Editing a nanobody against a cupin protein

The target is a cupin domain-containing protein from Pseudomonadota, possibly a single domain of it: MQVVKLSYPAPPDRLETLISLTKSSNLRHELGTAFLQKGTRMPDDGKSTHSRHEVSVILEGKLSTTAGGITTILEAGDIVSIPAGEPQFSLVLEDTRLIYVFFDD

The starting binder is a nanobody of 117 residues: QVQLQESGGGLVQPGGSLRLSCAASGFSIRNLTLRWYRQAPGEEREFVAFITAGSGITNYADSVKGRFTISRDNGKNTLYLQMNSLKPEDTAVYFCVAEGWGYSESWGQGTQVTVSS

Computed backbone of the complex, before any changes:
């Protein structure tokens, strides 16, 4: 059993990995947090694509996320699921704190 | 243009040491989890070690624990793998990988490590 206290990175850091489980090239599971300041774009340019499925929980704040050609405003309490391979970007509208999980399926 | 470039591979005798580097250009590794993988001919790619962003949590495959040390230098935008007490079984192409929320996953082209007498 592993217990980790929820924490967020301090600026200028944006991400903090809290739990990482890697046993092979095909078993890469990660849970972390982000603290994103208003006005941040993720990534800084273009779009990001991940080889793993993403599930993210917005705990505080607001951001605009475009994924799969669909733009959605995400706020505290929202949970988003983004398939592996789907290009995305986000614009941070208010200081935002979130938990993310990447996993292989 | 986003790139990871491994270096430091080569031919070494059993019991020897090598230090691999993976330099990033076009992006910062500061917010990324960094991993080393290796692949021998005819085999599947194998996890070697990771180091997380922020807290710098490390972990290793059982086959390399106590012999390999992963580290990062965010100021130099570089990931390292110190490999000691090398064995013929460590012969492989070694790849670095960077990944993190809101950043594209990036792979290096690999560097060959050969452990042979």
């Amino acid at each position: 059993m592993q217990v980790v206290k929820l924490s967020y990175p301090a600026p200028p850091d944006r991400l903090e990995t809290l739990i990482s489980l890697t046993k092979s090239s095909n078993l890469r599971h990660e849970l972390g947090t982000a603290f994103l300041q208003k006005g941040t774009r993720m990534p800084d340019d273009g779009k990001s694509t991940h080889s793993r499925h993403e599930v993210s929980v917005i705990l505080e704040g607001k951001l605009s996320t475009t994924a799969g050609g669909i733009t959605t405003i995400l706020e505290a309490g929202d949970i988003v699921s983004i398939p592996a391979g789907e290009p995305q970007f986000s614009l941070v509208l208010e200081d935002t704190r979130l938990i993310y999980v990447f996993f292989d399926d | 243009q986003v790139q990871l470039q491994e270096s430091g591979g080569g031919l070494v005798q059993p019991g020897g040491s090598l230090r691999l580097s993976c330099a990033a250009s076009g992006f910062s590794i500061r917010n990324l989890t960094l991993r080393w993988y290796r692949q021998a001919p005819g085999e599947e790619r194998e996890f070697v070690a990771f180091i997380t962003a922020g807290s710098g949590i490390t972990n290793y495959a059982d086959s390399v624990k106590g012999r390999f040390t992963i580290s990062r230098d965010n100021g130099k935008n570089t990931l390292y793998l110190q490999m000691n007490s090398l064995k013929p079984e460590d012969t492989a192409v070694y790849f670095c990988v960077a990944e993190g929320w809101g950043y594209s996953e990036s792979w290096g082209q690999g560097t060959q490590v050969t452990v042979s007498s």

The site spans target strands bearing L15 to S20, E30, L36, M42, E54, S56, L98, Y100 and F102, with loops around D13, T22 and K47 to R52. Binder W101, in CDR3, lies among the hydrophobic residues and hydrogen-bonds to target E54 and S56. Numbering runs sequentially along each chain, not by an antibody scheme. All structures and outcomes here are computed, so experiments might show different effects on binding. Each round edits the incumbent, the best design up to that point, and is compared with it.

1. What does N31G do in CDR1, where the asparagine lies against target R14 and L15 and hydrogen-bonds to the R14 backbone? Prediction: the ranking holds level, and the starting design stays. Glycine only grazes target L15, while binder E99 gains a hydrogen bond to target H50. The asparagine's contacts appear dispensable or easily offset.

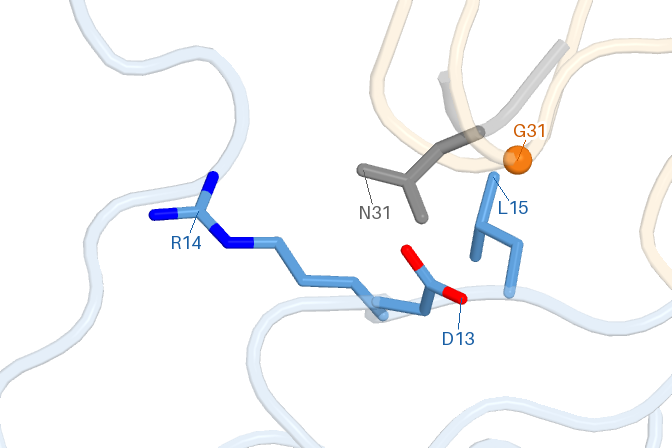
N31G beside target D13, R14 and L15, with the old side chain gray, the new one orange and target residues blue. These views use one predicted model apiece and draw its polar contacts as dashes; the discussion ignores those that don't recur across predictions.

2. Binder S104, in CDR3, hydrogen-bonds to the backbone of target T49. What happens with S104Y? Prediction: it ranks about the same and is not kept. Tyrosine reaches target P43 and bonds to the D45 backbone, but binder E105 loses its salt bridge to target R28, and binder Y103 its backbone bond to target H50. Gains and losses may cancel.

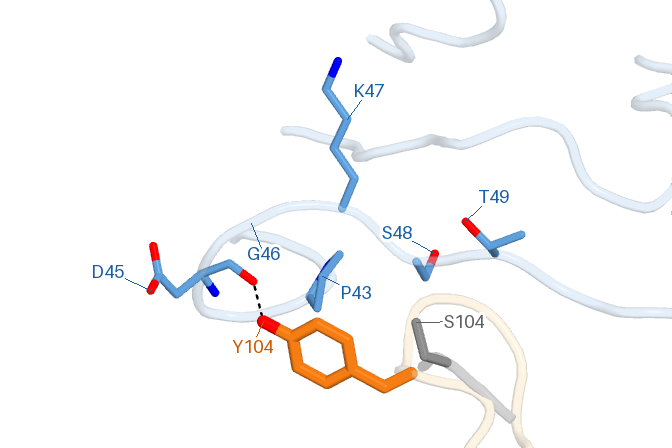
S104Y with target P43 and the D45 to T49 stretch.

3. How does S104N fare, putting an amide in place of the hydroxyl that bonds to target T49? Prediction: again the ranking hardly moves, so serine stays. Asparagine bonds to the backbone at both target K47 and T49 and rests against S48. An extra hydrogen bond need not pay, perhaps because water serves this loop equally well.

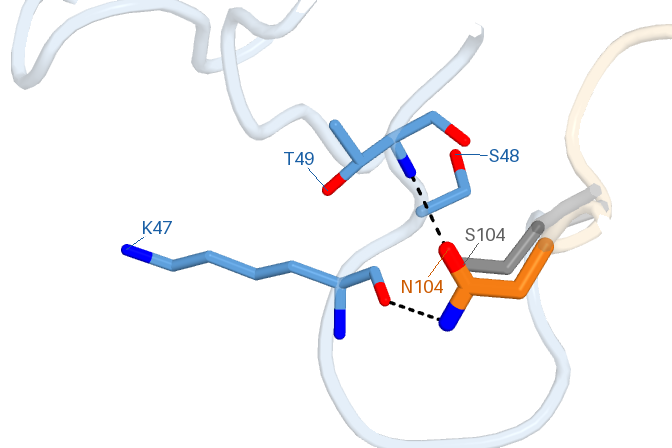
S104N with target K47, S48 and T49.

4. In CDR2, binder F50 covers target S20 and T22. What follows from F50L? Prediction: the design ranks better and becomes the incumbent. Leucine keeps only the contact with target T22, but hydrogen bonds appear from binder F47, E99 and S104 to target S25, H50 and K47, respectively. A bulky ring may suit these small polar residues poorly, and removing it may let the binder settle.

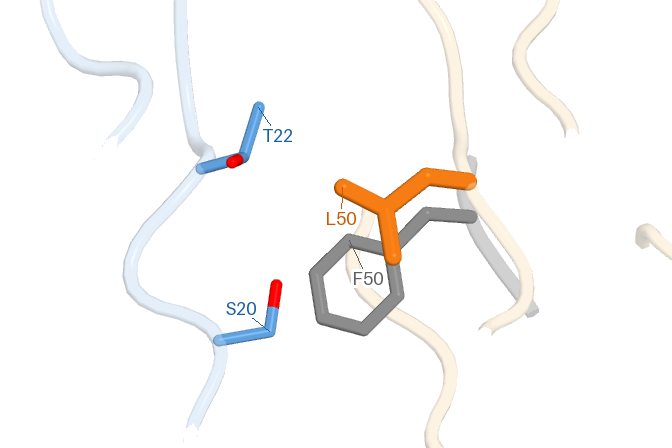
F50L with target S20 and T22.

5. Binder Y103, in CDR3, hydrogen-bonds to target R14 and nestles against L15 and M42. What comes of Y103M? Prediction: it ranks worse, and tyrosine stays. Methionine makes a backbone bond to target H50 but keeps none of those contacts. A flexible chain without a hydroxyl probably cannot replace a ring that serves both hydrophobic and polar partners.

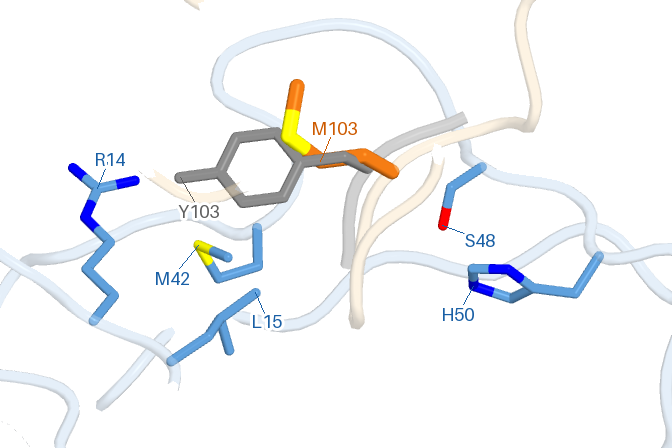
Y103M with target R14, L15, M42, S48 and H50.

6. What about L50E, which puts a charge where the leucine touches target T22? Prediction: this ranks better, making it the new incumbent. Glutamate still lies against target T22 and now hydrogen-bonds to both S20 and T22. Some bonds shift elsewhere, including the loss of binder W101's bond to target S56 and a new one from the binder G102 backbone to target H50. The likely gain is that a carboxylate accepts bonds from hydroxyls that phenylalanine and leucine could only cover.

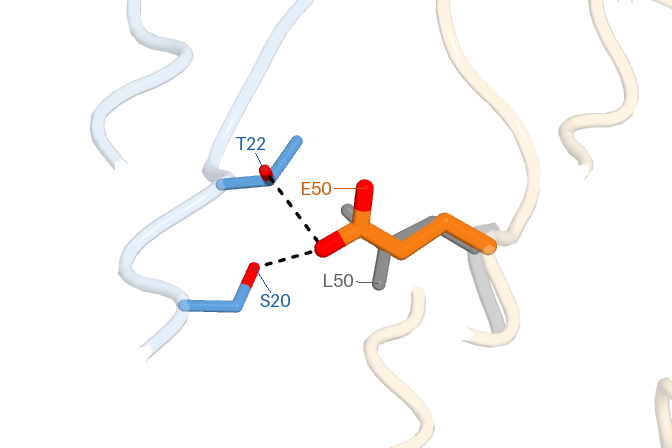
L50E with target S20 and T22.

7. Binder R30, in CDR1, forms a salt bridge with target D13. Where does R30Y land? Prediction: level with the incumbent, which stands. Tyrosine leans on target D13 without pairing charges, and binder N31 picks up a hydrogen bond to that aspartate. The salt bridge seems to contribute little, as is common for pairs exposed to water.

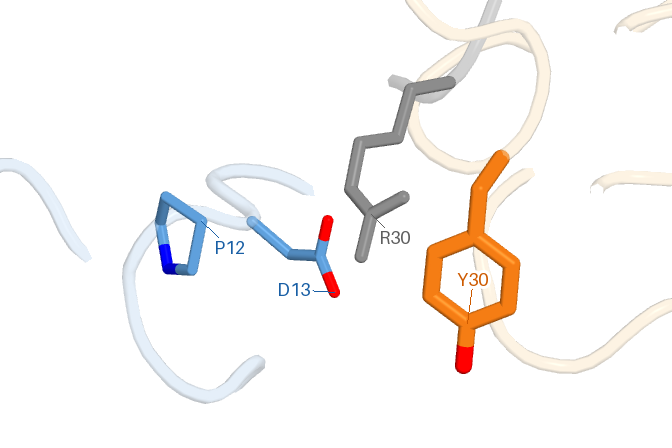
R30Y with target P12 and D13.

8. Binder G102, next to W101, bonds through its backbone to target H50. What does G102N bring? Prediction: a design that ranks worse and is dropped. Asparagine preserves the backbone bond and adds contact with target M42 and Q88. The contacts do not explain the loss, but the loop may need glycine's small size or its freedom to adopt unusual backbone angles.

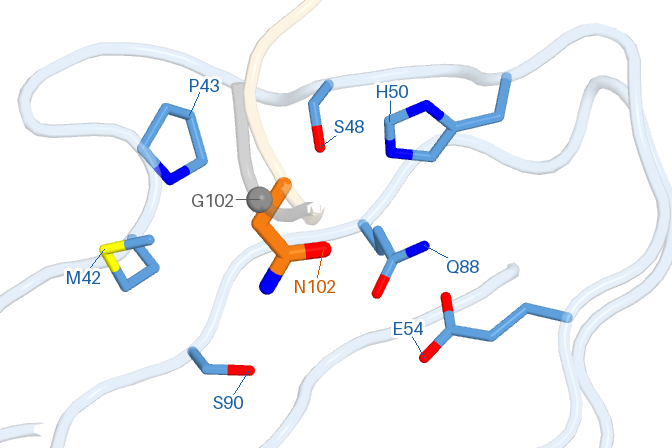
G102N with nearby target residues, including M42, H50 and Q88.

9. In the incumbent, binder S104 bonds to the backbone of target K47. What if S104G removes the side chain? Prediction: the ranking is essentially unchanged, and the edit is left behind. Glycine just brushes target S48, T49 and H50, while binder W101 regains its bond to target S56. Position 104 appears to carry little of the interface.

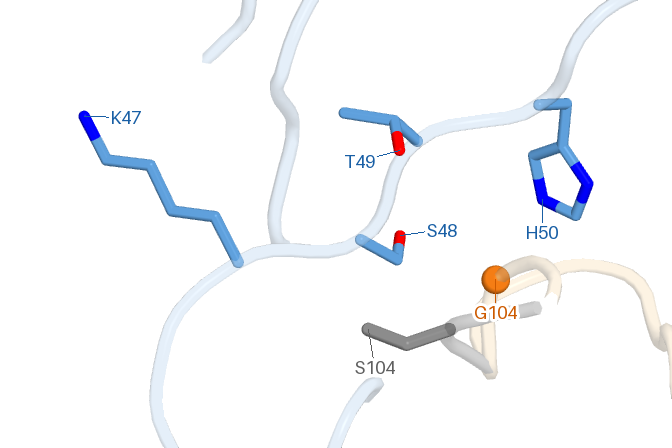
S104G with target K47 to H50.

10. Binder I57, in CDR2, skims the target strand from T17 to S20. How does I57Y compare? Prediction: it ranks worse, so isoleucine remains. Tyrosine finds no lasting partner on the target, and hydrogen bonds from binder N31 to target L15 and from binder F47 to target S25 disappear, though others form. The larger ring may shift how the binder sits while offering nothing itself.

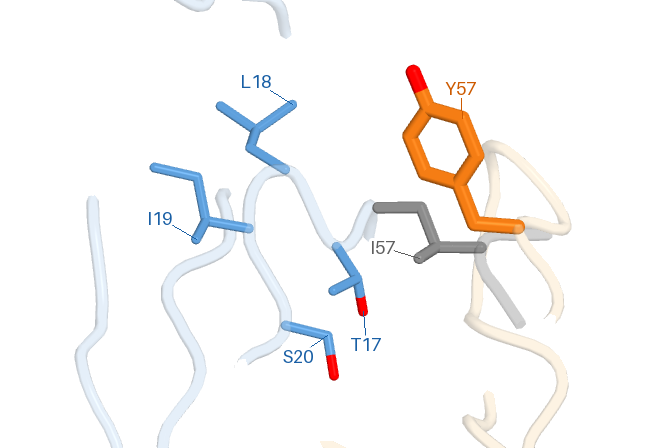
I57Y with target T17, L18, I19 and S20.

11. What is the effect of G102Y, placing a ring on the residue whose backbone bonds to target H50? Prediction: the design ranks far worse, and glycine stays. Tyrosine keeps that bond, contacts target M42, Q88, F89 and S90, and hydrogen-bonds to Q88 and S90. Yet binder Y103 loses its bond to target R14, and binder R35 its salt bridge to target E30. As with asparagine, added contact does not help, and the greater bulk probably distorts the fit further.

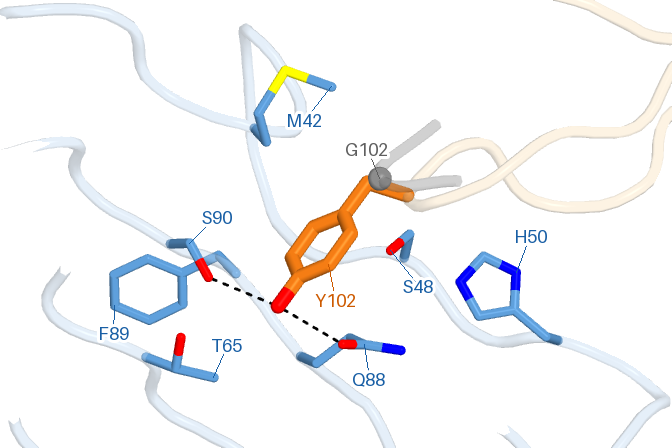
G102Y with nearby target residues, including M42, H50, Q88, F89 and S90.

12. How does S104D do, with an acid replacing the serine that bonds to the target K47 backbone? Prediction: it ranks alongside the incumbent and is not adopted. Aspartate touches target S48 and bonds to the T49 backbone instead. This loop apparently offers interchangeable partners, with no clear preference for size or charge.

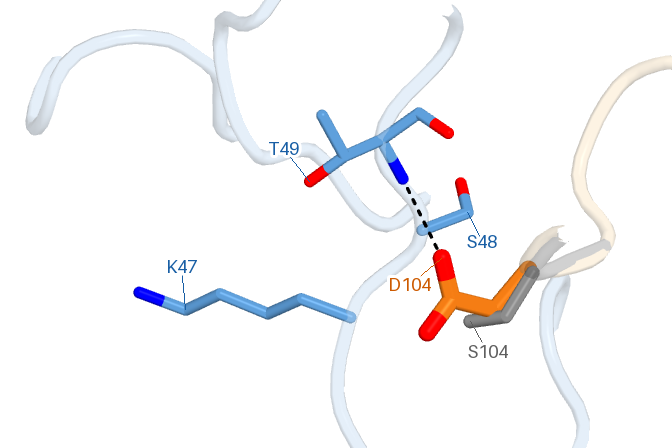
S104D with target K47, S48 and T49.

13. Binder E105, in CDR3, now makes only glancing contact with target T49 and S51. What results from E105G? Prediction: the design ranks worse, and glutamate is retained. Glycine scarcely reaches target T49, while binder E99 gains a salt bridge to target R28 and a bond to S51. Direct contacts leave the drop unexplained. The negative charge may matter at a distance, since target R28 and R52 make this region positive.

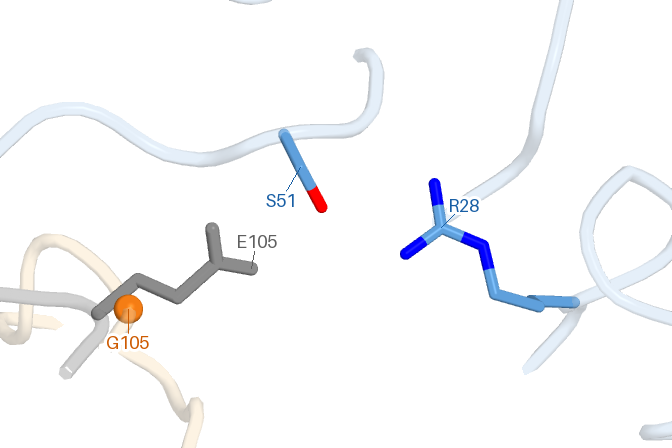
E105G with target R28 and S51.

14. What does R30S do, shortening the residue that lies against target D13 and pairs with its charge? Prediction: there is no real change in rank, so arginine stays. Serine hardly meets target D13. Taken with the tyrosine result, this suggests that neither charge nor bulk is needed at position 30.

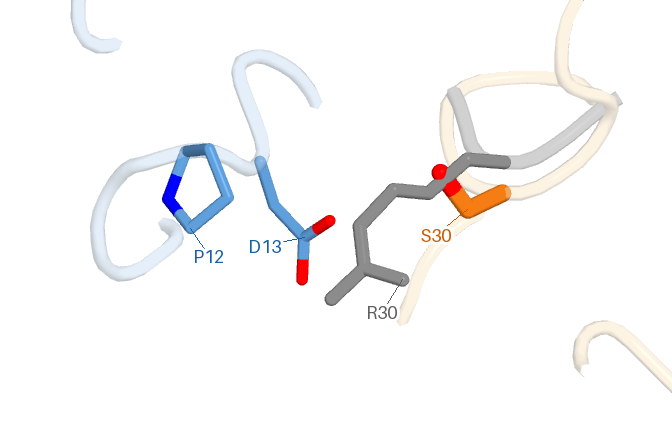
R30S with target P12 and D13.

15. Binder R35, in CDR1, forms a salt bridge with target E30 but sits near the like charges of target R28 and R52. How does R35V turn out? Prediction: it ranks about even, and the incumbent holds. Valine only grazes target R28, which now forms salt bridges with binder E50 and E99. Relief from repulsion and these new pairs plausibly balance the lost bridge.

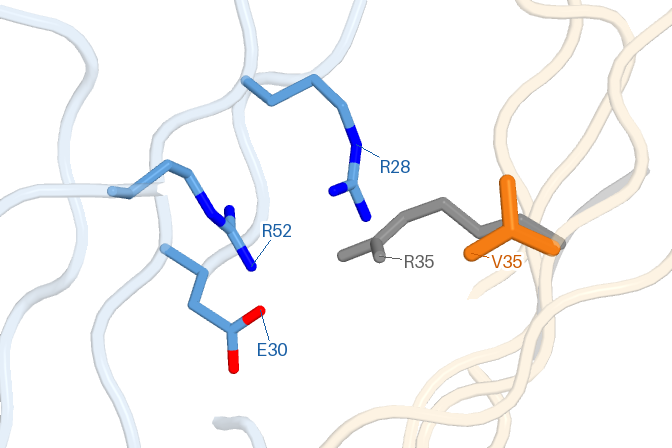
R35V with target R28, E30 and R52.

16. What happens when Y103P replaces the ring that bonds to target R14 and touches L15 and M42? Prediction: it ranks far worse and is discarded. Proline has only faint contact with target P43 and S48 to H50, and the binder G102 backbone switches from target H50 to S48. Beyond losing the tyrosine's contacts, proline probably forces a different shape on the loop.

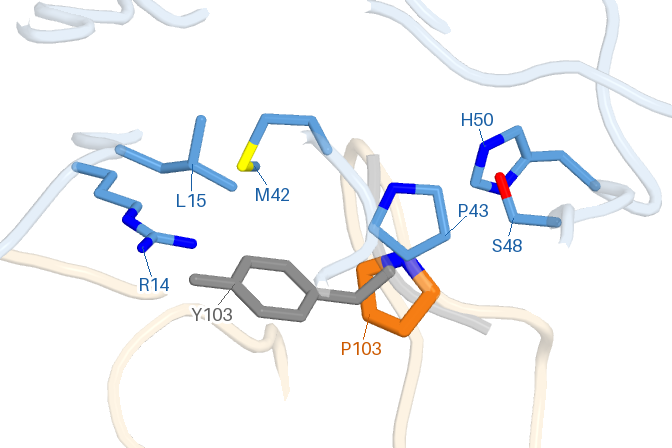
Y103P with target R14, L15, M42, P43, S48 and H50.

17. How does Y103M fare now that the binder carries E50, with the tyrosine still engaging target R14, L15 and M42? Prediction: once more it ranks worse, leaving the incumbent in place. Methionine merely skirts target S48, T49 and H50. The same result on two backgrounds strengthens the inference that the tyrosine's own contacts matter.

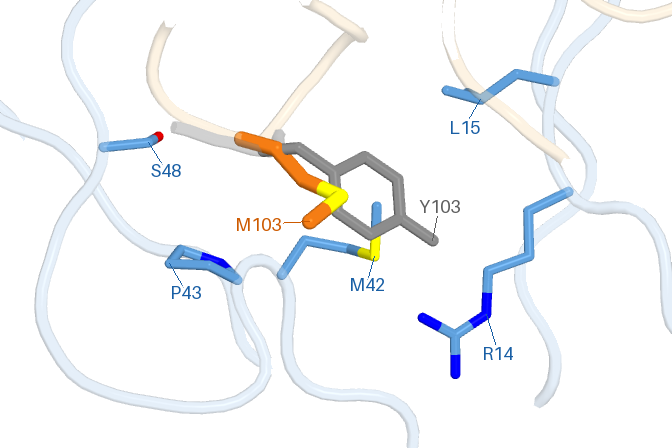
Y103M with target R14, L15, M42, P43 and S48.

18. And what of Y103L, a branched hydrophobic side chain where the tyrosine meets target R14, L15 and M42? Prediction: the design ranks worse, so tyrosine is kept. Leucine contacts target M42 and P43 but loses L15 and the hydrogen bond to R14. Hydrophobicity alone seems insufficient, although these edits do not separate the value of the ring from that of its hydroxyl.

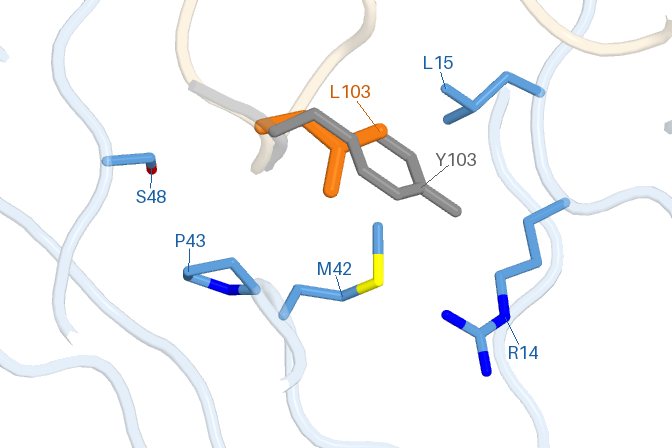
Y103L with target R14, L15, M42, P43 and S48.

19. What does E105H do where the glutamate lightly touches target T49 and S51? Prediction: it ranks worse and is not carried forward. Histidine rests against target S51, and its backbone bonds to that of T49. Closer contact thus fails to compensate. Both histidine and glycine remove the negative charge, which fits an electrostatic role without proving one.

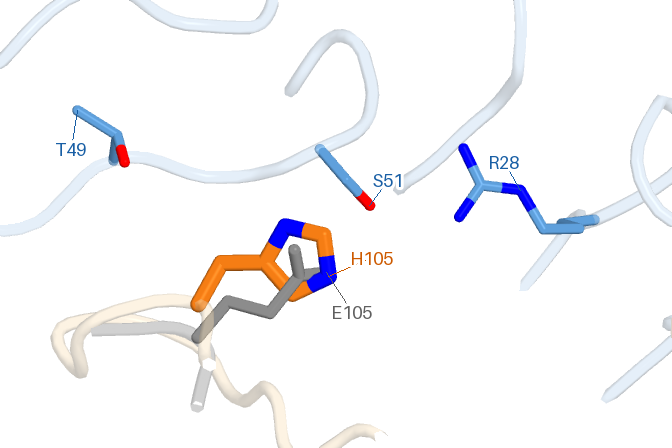
E105H with target R28, T49 and S51.

The best design overall is the one from round 6: QVQLQESGGGLVQPGGSLRLSCAASGFSIRNLTLRWYRQAPGEEREFVAEITAGSGITNYADSVKGRFTISRDNGKNTLYLQMNSLKPEDTAVYFCVAEGWGYSESWGQGTQVTVSS

It differs from the start only by F50E, reached by way of leucine. It ranks far better than the starting design, and its interface is predicted with confidence.

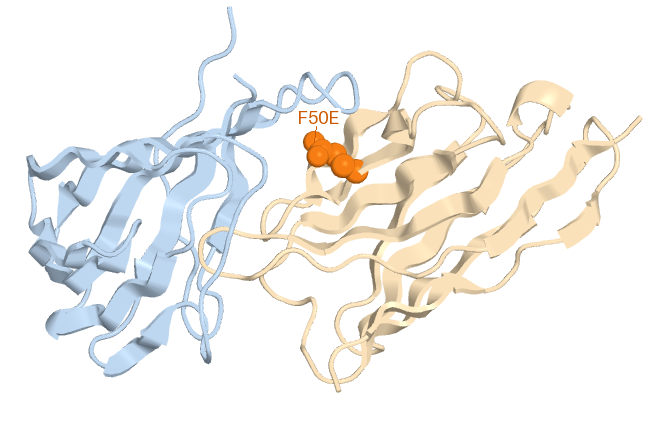
The whole final complex, with the target pale blue, the binder pale orange and the side chain that differs from the start as orange spheres.

What does this target want from a binder? The predictions favor glutamate at binder position 50, accepting hydrogen bonds from target S20 and T22, over a hydrophobic side chain. In CDR3 they favor glycine at 102, tyrosine at 103 to span target R14, L15 and M42, and glutamate at 105, possibly for its charge. Binder W101 looks like the central anchor, among target L15, L36, M42, L98, Y100 and F102, and binder E99 pairs with target R52, but neither is edited here, so their importance is inferred from structure alone.

Binder positions 30, 31, 35 and 104 tolerate the replacements tried, without predicted gain. The predictions argue against adding a side chain at 102, especially a large one, replacing Y103, especially with proline, removing the acid at 105, and putting tyrosine at 57. Here, matching the chemistry of the target surface while preserving the CDR3 fit appears to count for more than adding contacts.